The target is the Metanogen output domain-containing protein from Thermodesulfobacteriota.

Target sequence: MSAITEQVTLDDHVNAATEVAFLLDIFAATVDNVMGGATASVGRIAGREMARKLPVHLTNPTLDEVVAILNSRMEAGYRFRLEGDGTERTLLFDHCVLREVCAKRGLTMGTALCRLFHAYLDGILNELICRPVKSEVVSCGDQCRLNLRTQ

Starting minibinder sequence: MSSHERIAERKQEALDVAARMSRIFDEADASPSGGPNPEQKRQLIRGLIRLIHLYDEIIEEIRKLRQ

The predicted pose of the binder on its target:
């Protein structure tokens, strides 16, 4: 039970995720630099591809149902909730591991990493609800608040 | 294979993808145009897509460890 190689903690895994997130920030910024702001498009494509691989079967899901599925799937790094009604909703992040990544690496919230992740979520939501989704950052104070428009 | 091993493999693949993207970047910078050609652009896009998928898969493996 006490073999050293079997003593991997949650912190060790969060550190692994943090290292990959740092690579994401570097290469998202680089891709934007050399390809004229392509990161948002890349994020959405990646999100749609991931959504197609999710082991769920949904028939005409609501945005609330999809957000609940994503909340459960991503709980290790994110807690977010959906506020409001209609086609303009608010996505509020109660916890986001990207804040810790930014703090550890001297990055500002709202940079390439955050933009890539927000576009990634847009792509996932778009694929799962089968309608266009666009998020826009409203504020990045103590919590990030996004306006989420569906069509 | 355990979730611990799957996380380590995904971290290693992320490092490999990053190394390939860095090489493409160096080649593009050394080219007469000083920028990536269409194939290099495609490879950079696929690399970034792979990186975010690897990140998300690590998050999912962490969730499984909590169960």
């Amino acid at each position: 039970m006490s073999a050293i190689t079997e003593q991997v903690t949650l912190d060790d895994h969060v550190n692994a995720a943090t290292e990959v997130a740092f690579l994401l920030d570097i290469f998202a910024a680089t891709v934007d630099n050399v390809m004229g702001g392509a990161t948002a498009s890349v994020g959405r494509i990646a999100g749609r591809e991931m959504a197609r691989k999710l082991p769920v079967h949904l028939t005409n899901p609501t945005l609330d149902e999809v957000v609940a599925i994503l909340n459960s799937r991503m709980e290790a790094g994110y807690r977010f909730r959906l506020e409001g009604d209609g086609t303009e909703r608010t996505l509020l992040f109660d916890h986001c591991v990207l804040r810790e990544v930014c703090a550890k690496r001297g990055l500002t919230m709202g940079t390439a990493l955050c933009r890539l992740f927000h576009a990634y979520l847009d792509g996932i939501l778009n694929e799962l609800i089968c309608r266009p989704v666009k998020s826009e950052v409203v504020s990045c104070g103590d919590q990030c608040r996004l306006n989420l428009r569906t069509q | 294979m355990s979730s611990h091993e799957r996380i380590a493999e995904r971290k290693q693949e992320a490092l490999d993808v990053a190394a390939r993207m860095s090489r493409i970047f160096d080649e593009a910078d050394a080219s007469p145009s000083g920028g990536p050609n269409p194939e290099q652009k495609r490879q950079l896009i696929r690399g970034l897509i792979r990186l975010i998928h690897l990140y998300d898969e690590i998050i999912e493996e962490i969730r499984k460890l909590r169960q």

Every structure and every effect on binding described here comes from computation, not experiment.

## Variant 1: Leu51→Arg

In the Leu51→Arg variant, predicted recognition of the target is far poorer than in the starting design, which remains the baseline. Leu51, on the binder's second helix, rests against target Leu24 and Phe27. The variant cannot be placed reliably on the target, plausibly because this greasy patch offers nothing to offset a buried charge.

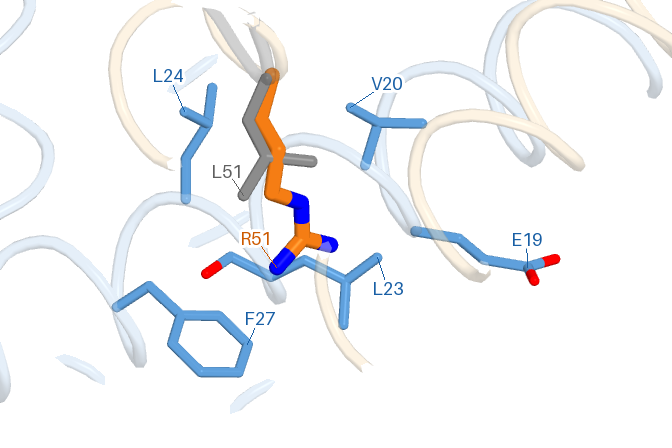
Leu51→Arg is overlaid on the earlier pose near target Leu24 and Phe27, with the old side chain gray, the new one orange and target residues blue. Throughout, dashed lines are the polar contacts of just the one model drawn; the discussion ignores those that don't recur across predictions.

## Variant 2: Lys41→Arg + Glu60→Arg

Lys41→Arg + Glu60→Arg yields a binder predicted to be about as tight as the baseline, so neither replacement is kept. On the second helix, Arg41 preserves lysine's contact with target Met35. Arg60 brings a like charge near target Arg73, a cost perhaps balanced by a new salt bridge between binder Arg63 and target Glu75.

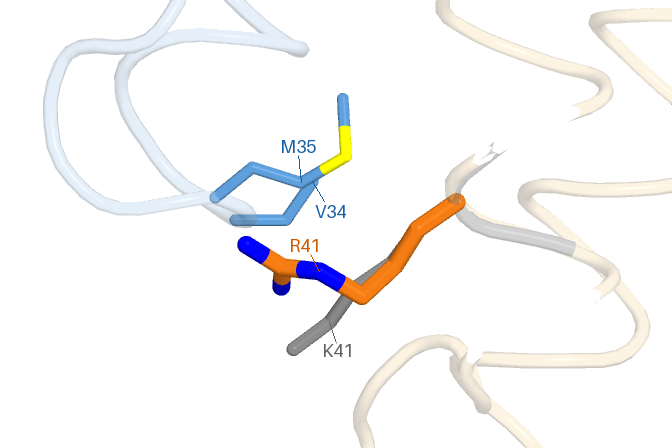
Lys41→Arg is shown beside target Val34 and Met35.

## Variant 3: Pro36→Arg

The modelled grip of the Pro36→Arg variant neither tightens nor loosens appreciably, and the baseline stands. Pro36, in the binder's loop, touches target Val34, whereas arginine finds no lasting partner. That loop contact appears to contribute little.

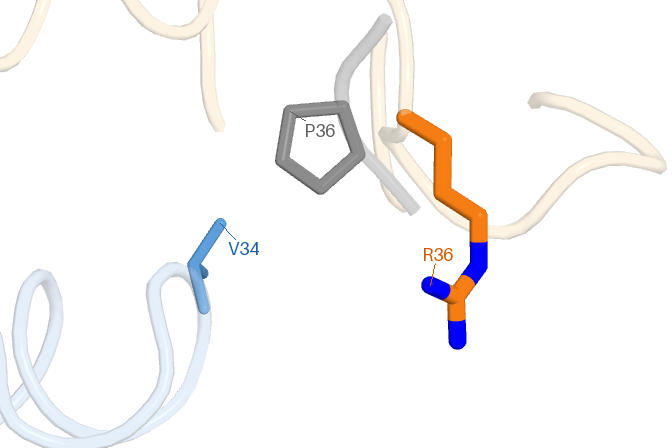
Pro36→Arg is shown near target Val34.

## Variant 4: Ile7→Val

Ile7→Val is flagged as making little difference to predicted affinity and is not adopted. On the first helix, the shorter valine still reaches target His13. Binder Ser3 takes over from binder His4 in hydrogen bonding to that histidine, suggesting that this end of the interface can adjust.

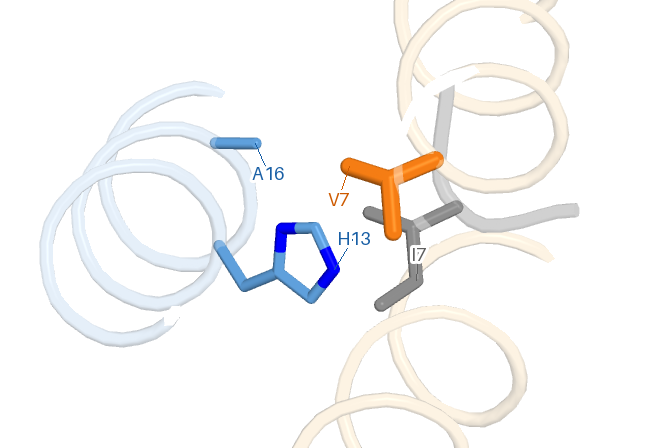
Ile7→Val appears with target His13 and Ala16.

## Variant 5: Arg46→Ser + Ile62→Phe

Relative to the baseline, Arg46→Ser + Ile62→Phe greatly weakens the predicted association. On the second helix, serine gives up arginine's salt bridge to target Glu49. Phe62 stays against target His13 but trades target Ala76 for Leu10 and Val14, while binder Tyr55 loses its hydrogen bond to target Tyr78. The lost charge, the added bulk or both could be responsible, and the pair is dropped.

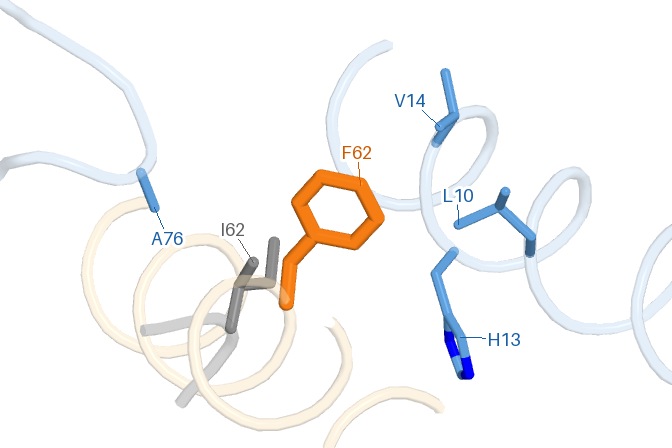
Ile62→Phe is drawn with target Leu10, His13, Val14 and Ala76.

## Variant 6: Ile52→Glu + Glu60→Asp

With Ile52→Glu + Glu60→Asp in place, the binder roughly matches the baseline in predicted binding, and the baseline stays. Glu52, midway along the second helix, retains target Ala46 and Tyr120 but loses isoleucine's contacts with target Leu24 and Leu116. Asp60 gains a salt bridge to target Arg73, which may compensate for the poorer nonpolar packing.

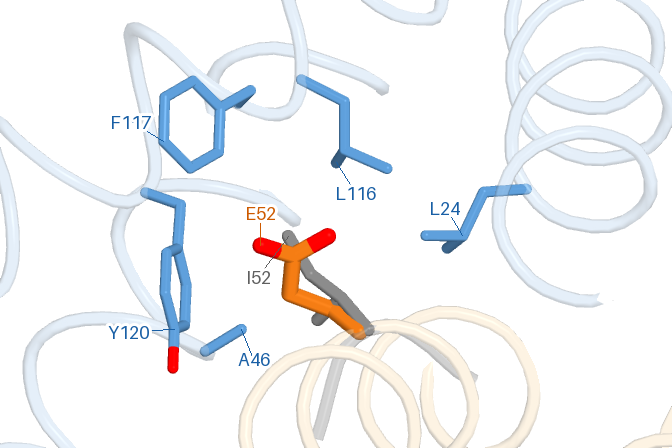
Ile52→Glu is shown among target Leu24, Ala46, Leu116 and Tyr120.

## Variant 7: Ile59→Pro

In the Ile59→Pro variant, computed recognition is much poorer than in the baseline. Binder Ile59 lies against target Met74, while proline only grazes target Arg73 and Ala76. Proline also lacks the backbone hydrogen bond donor that a helix needs, so it probably strains the second helix. Isoleucine stays.

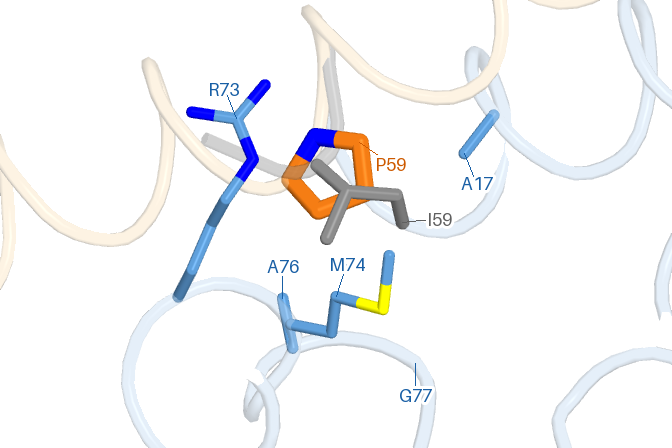
Ile59→Pro appears near target Arg73, Met74 and Ala76.

## Variant 8: Arg46→Tyr

Arg46→Tyr is under evaluation here, and the resulting binder is predicted to be looser than the baseline. The salt bridge to target Glu49 disappears, and tyrosine makes no stable contact in return. With no other contacts changing, the charge pair looks valuable, and binder Arg46 is retained.

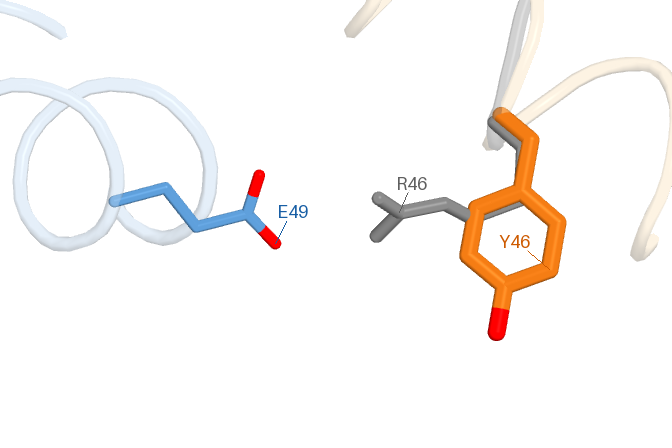
Arg46→Tyr is shown with target Glu49.

## Variant 9: Lys41→Arg + Ile58→Val

The predicted grip of the Lys41→Arg + Ile58→Val variant loosens, so the baseline holds. These second-helix positions still touch target Met35 and Ala17, respectively, so the contacts do not explain the loss. Arg41 is tolerated in variant 2, which casts suspicion on the smaller Val58, but neither replacement is tested alone.

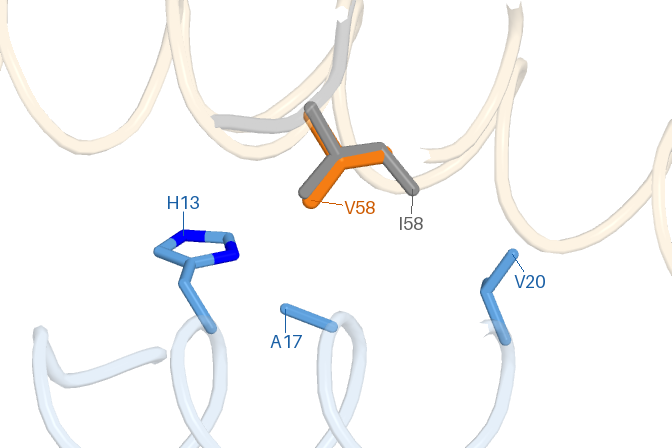
Ile58→Val is drawn beside target His13, Ala17 and Val20.

## Variant 10: Met21→Trp + Leu51→Tyr

Met21→Trp + Leu51→Tyr is flagged for a large predicted affinity loss and is discarded. On the first helix, Trp21 adds target Thr30 and Val31 to methionine's contact with Phe27. Binder Tyr51 newly reaches target Val20 and Leu23, hydrogen bonding to the Val20 backbone. However, binder Ala14, Ala18 and Leu48 lose target Val20, Leu23 and Ala28, respectively. The larger rings may gain their contacts by displacing their neighbours.

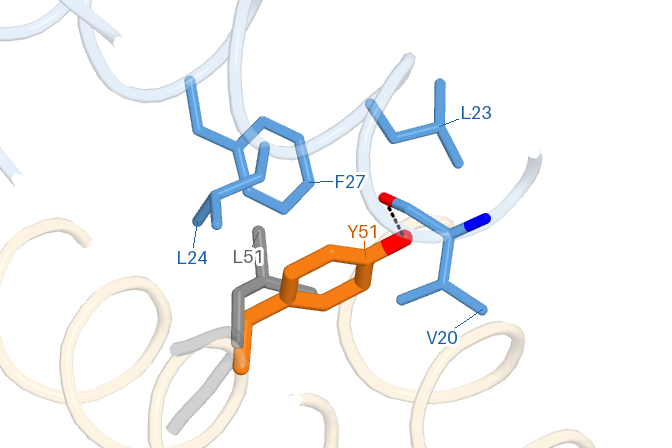
Leu51→Tyr is shown against target Val20, Leu23, Leu24 and Phe27.

## Variant 11: Arg66→Glu

Relative to the baseline, Arg66→Glu weakens the computed association and is not kept. Near the binder's C terminus, the side chain moves from target Ala76 to Leu10. Farther away, binder Leu51 loses target Phe27, and binder Tyr55 loses its hydrogen bond to target Tyr78. The charge reversal may shift how the second helix sits.

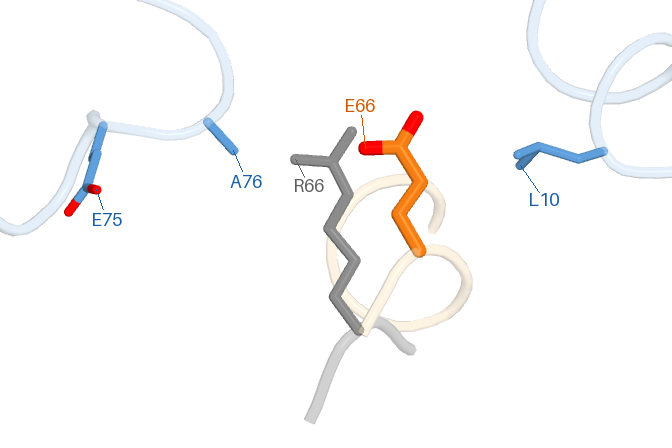
Arg66→Glu appears with target Leu10, Glu75 and Ala76.

## Variant 12: Phe25→Leu

With Phe25→Leu in place, the binder is predicted to outperform the baseline. On the first helix, phenylalanine touches target Thr30 and Val34, whereas leucine touches target Thr30 and Phe27. Binder His53 also exchanges target Glu49 for Tyr120. The smaller hydrophobic side chain may let the helices settle more comfortably. This variant becomes the baseline.

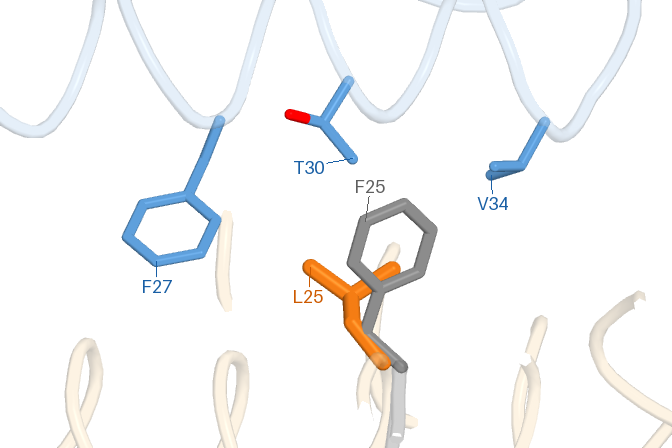
Phe25→Leu is drawn with target Phe27, Thr30 and Val34.

## Variant 13: Lys11→Tyr + Met21→Phe

In the Lys11→Tyr + Met21→Phe variant, predicted recognition improves over the baseline. Tyr11 gives up lysine's salt bridge to target Glu19, but covers target Val20 as well as Ala16. Phe21 extends from target Phe27 onto Thr30 and Val31, and binder Leu51 gains target Val20 and Leu23. Broader nonpolar coverage is a likely reason, though this variant cannot separate the two first-helix replacements. Both join Leu25 in the baseline.

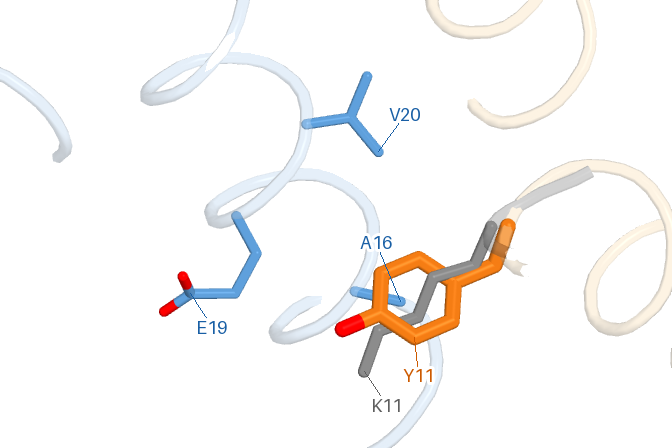
Lys11→Tyr is shown beside target Ala16, Glu19 and Val20.

## Variant 14: Ile45→Glu

Binder Ile45→Glu gives a design expected to bind about as tightly as the baseline, and it is not carried forward. On the second helix, glutamate keeps isoleucine's contacts with target Met35 and Val42, presumably through its methylene groups. A new salt bridge from binder Arg63 to target Glu75 may offset packing lost elsewhere.

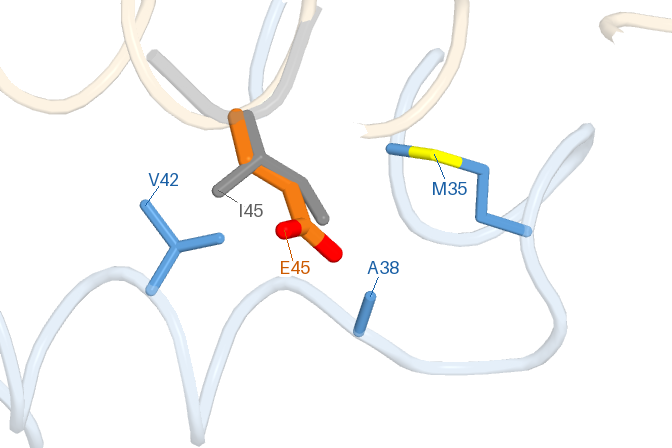
Binder Ile45→Glu appears with target Met35, Ala38 and Val42.

## Variant 15: Ile52→Leu + Tyr55→Arg

The modelled grip of the Ile52→Leu + Tyr55→Arg variant loosens sharply, and the baseline stands. Leu52 keeps isoleucine's partners and adds target Ala46. One helical turn along, Arg55 still hydrogen bonds to target Tyr78 but loses target Ala17. Placing a charge among target Val20, Ala21 and Leu24 is a plausible cause, although Leu52 cannot be ruled out.

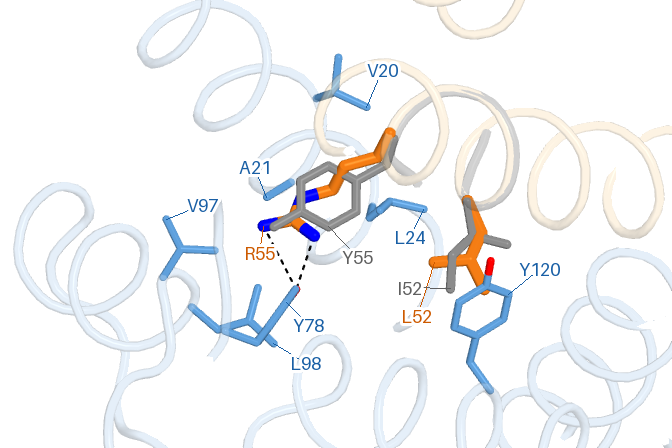
Ile52→Leu + Tyr55→Arg is shown among target Val20, Ala21, Leu24, Tyr78 and Tyr120.

## Variant 16: Phe21→Leu + Ile49→Leu

Phe21→Leu + Ile49→Leu is flagged for a steep fall in predicted affinity and is dropped. Leu21 keeps target Phe27 but loses Thr30 and Val31. On the second helix, Leu49 touches target Val42, Ile45 and Ala46 as before, yet neighbouring binder Leu48 loses target Leu116. Reduced coverage at position 21 or altered branching at 49 could disturb the fit.

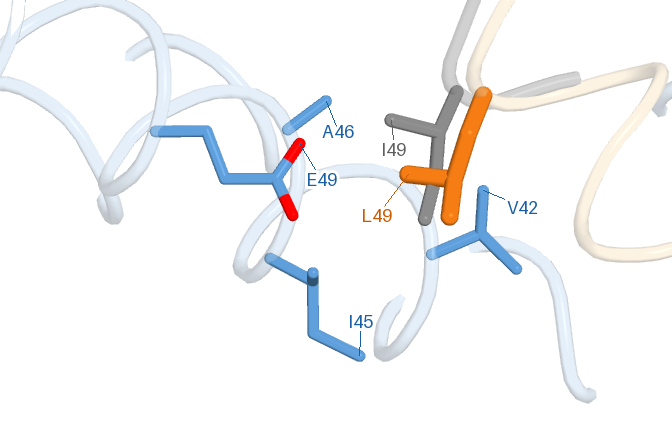
Ile49→Leu is drawn with target Val42, Ile45, Ala46 and Glu49.

## Variant 17: Phe21→Met

Relative to the baseline, Phe21→Met leaves the predicted association essentially unaltered, so phenylalanine stays. Restoring methionine gives up target Thr30 and Val31 at little apparent cost, suggesting that Tyr11 supplies most of the gain in variant 13. Losing those same contacts is therefore unlikely to explain variant 16, where leucine's shape at binder position 49 or 21 remains suspect.

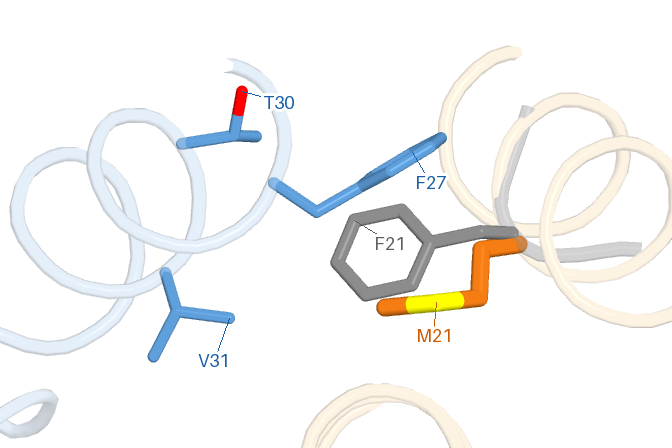
Phe21→Met appears beside target Phe27, Thr30 and Val31.

## Variant 18: Tyr11→Phe + Ile58→Gln

With Tyr11→Phe + Ile58→Gln in place, the binder is predicted to underperform the baseline, and neither is adopted. Phe11 lacks the hydroxyl but still covers target Ala16 and Val20. Gln58 keeps target Ala17 and adds Val20, bringing a polar amide to a nonpolar surface. Together with variant 9, this suggests a preference for isoleucine at 58, though neither variant isolates it.

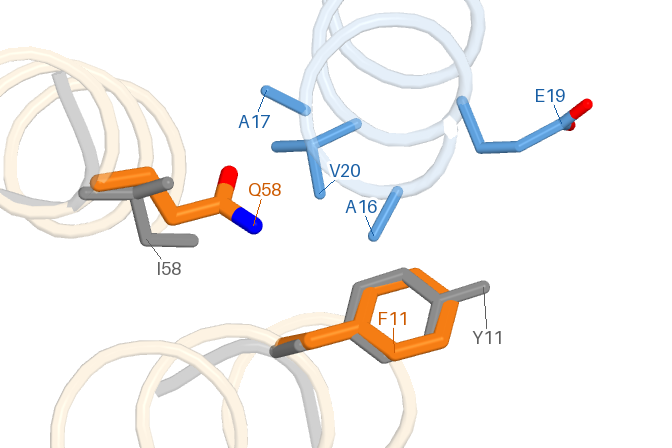
Tyr11→Phe + Ile58→Gln is shown with target Ala16, Ala17, Glu19 and Val20.

## Variant 19: Leu44→Ala

In the Leu44→Ala variant, predicted recognition about equals that of the baseline, which is retained. Leu44, on the second helix, leans on target Met35, while alanine scarcely reaches it. Binder Lys41 and Ile45 also cover that methionine, which may make the leucine dispensable.

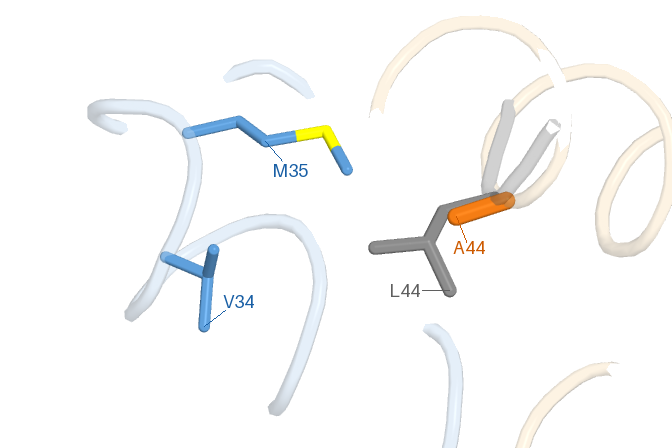
Leu44→Ala is drawn near target Val34 and Met35.

## What the predictions favour

The best design carries Lys11→Tyr + Met21→Phe + Phe25→Leu. It is predicted to bind better than the starting design, and its interface is modelled with confidence.

Final sequence: MSSHERIAERYQEALDVAARFSRILDEADASPSGGPNPEQKRQLIRGLIRLIHLYDEIIEEIRKLRQ

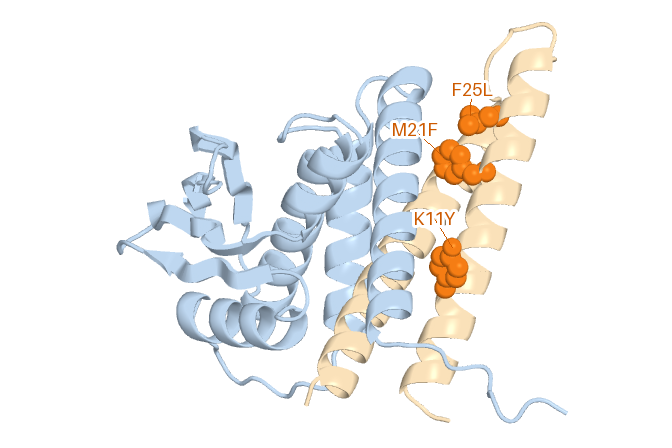
The final complex shows the target in pale blue and the binder in pale orange, with the side chains that differ from the start as orange spheres.

The predictions favour a close-fitting hydrophobic face over target Val20, Leu23, Leu24 and Phe27, extending to target Val42 and Ala46. On the binder's second helix, Leu48, Ile49, Leu51, Ile52 and Tyr55 form this face, continued by Ile58 and Ile59. On the first helix, the preferred choices are tyrosine at 11 and leucine at 25, with either phenylalanine or methionine at 21.

Among polar positions, arginine is favoured at binder 46 and 66, although the Arg46 salt bridge is absent from the final model. Binder Tyr55 hydrogen bonds to target Tyr78, and binder Asp56, which no variant tests, pairs with target Arg73 and Tyr120. Binder positions 7, 36, 44 and 45 tolerate the single replacements tried, and 52 accepts glutamate alongside Asp60.

The predictions argue against arginine at binder 51, proline at 59, tyrosine at 46 and glutamate at 66. Paired replacements add less certain warnings against a charge at 55, a smaller or polar residue at 58, leucines at both 21 and 49, and oversized rings at both 21 and 51. On this target, the favoured side chains appear to be those that cover nonpolar surface while leaving their neighbours well seated.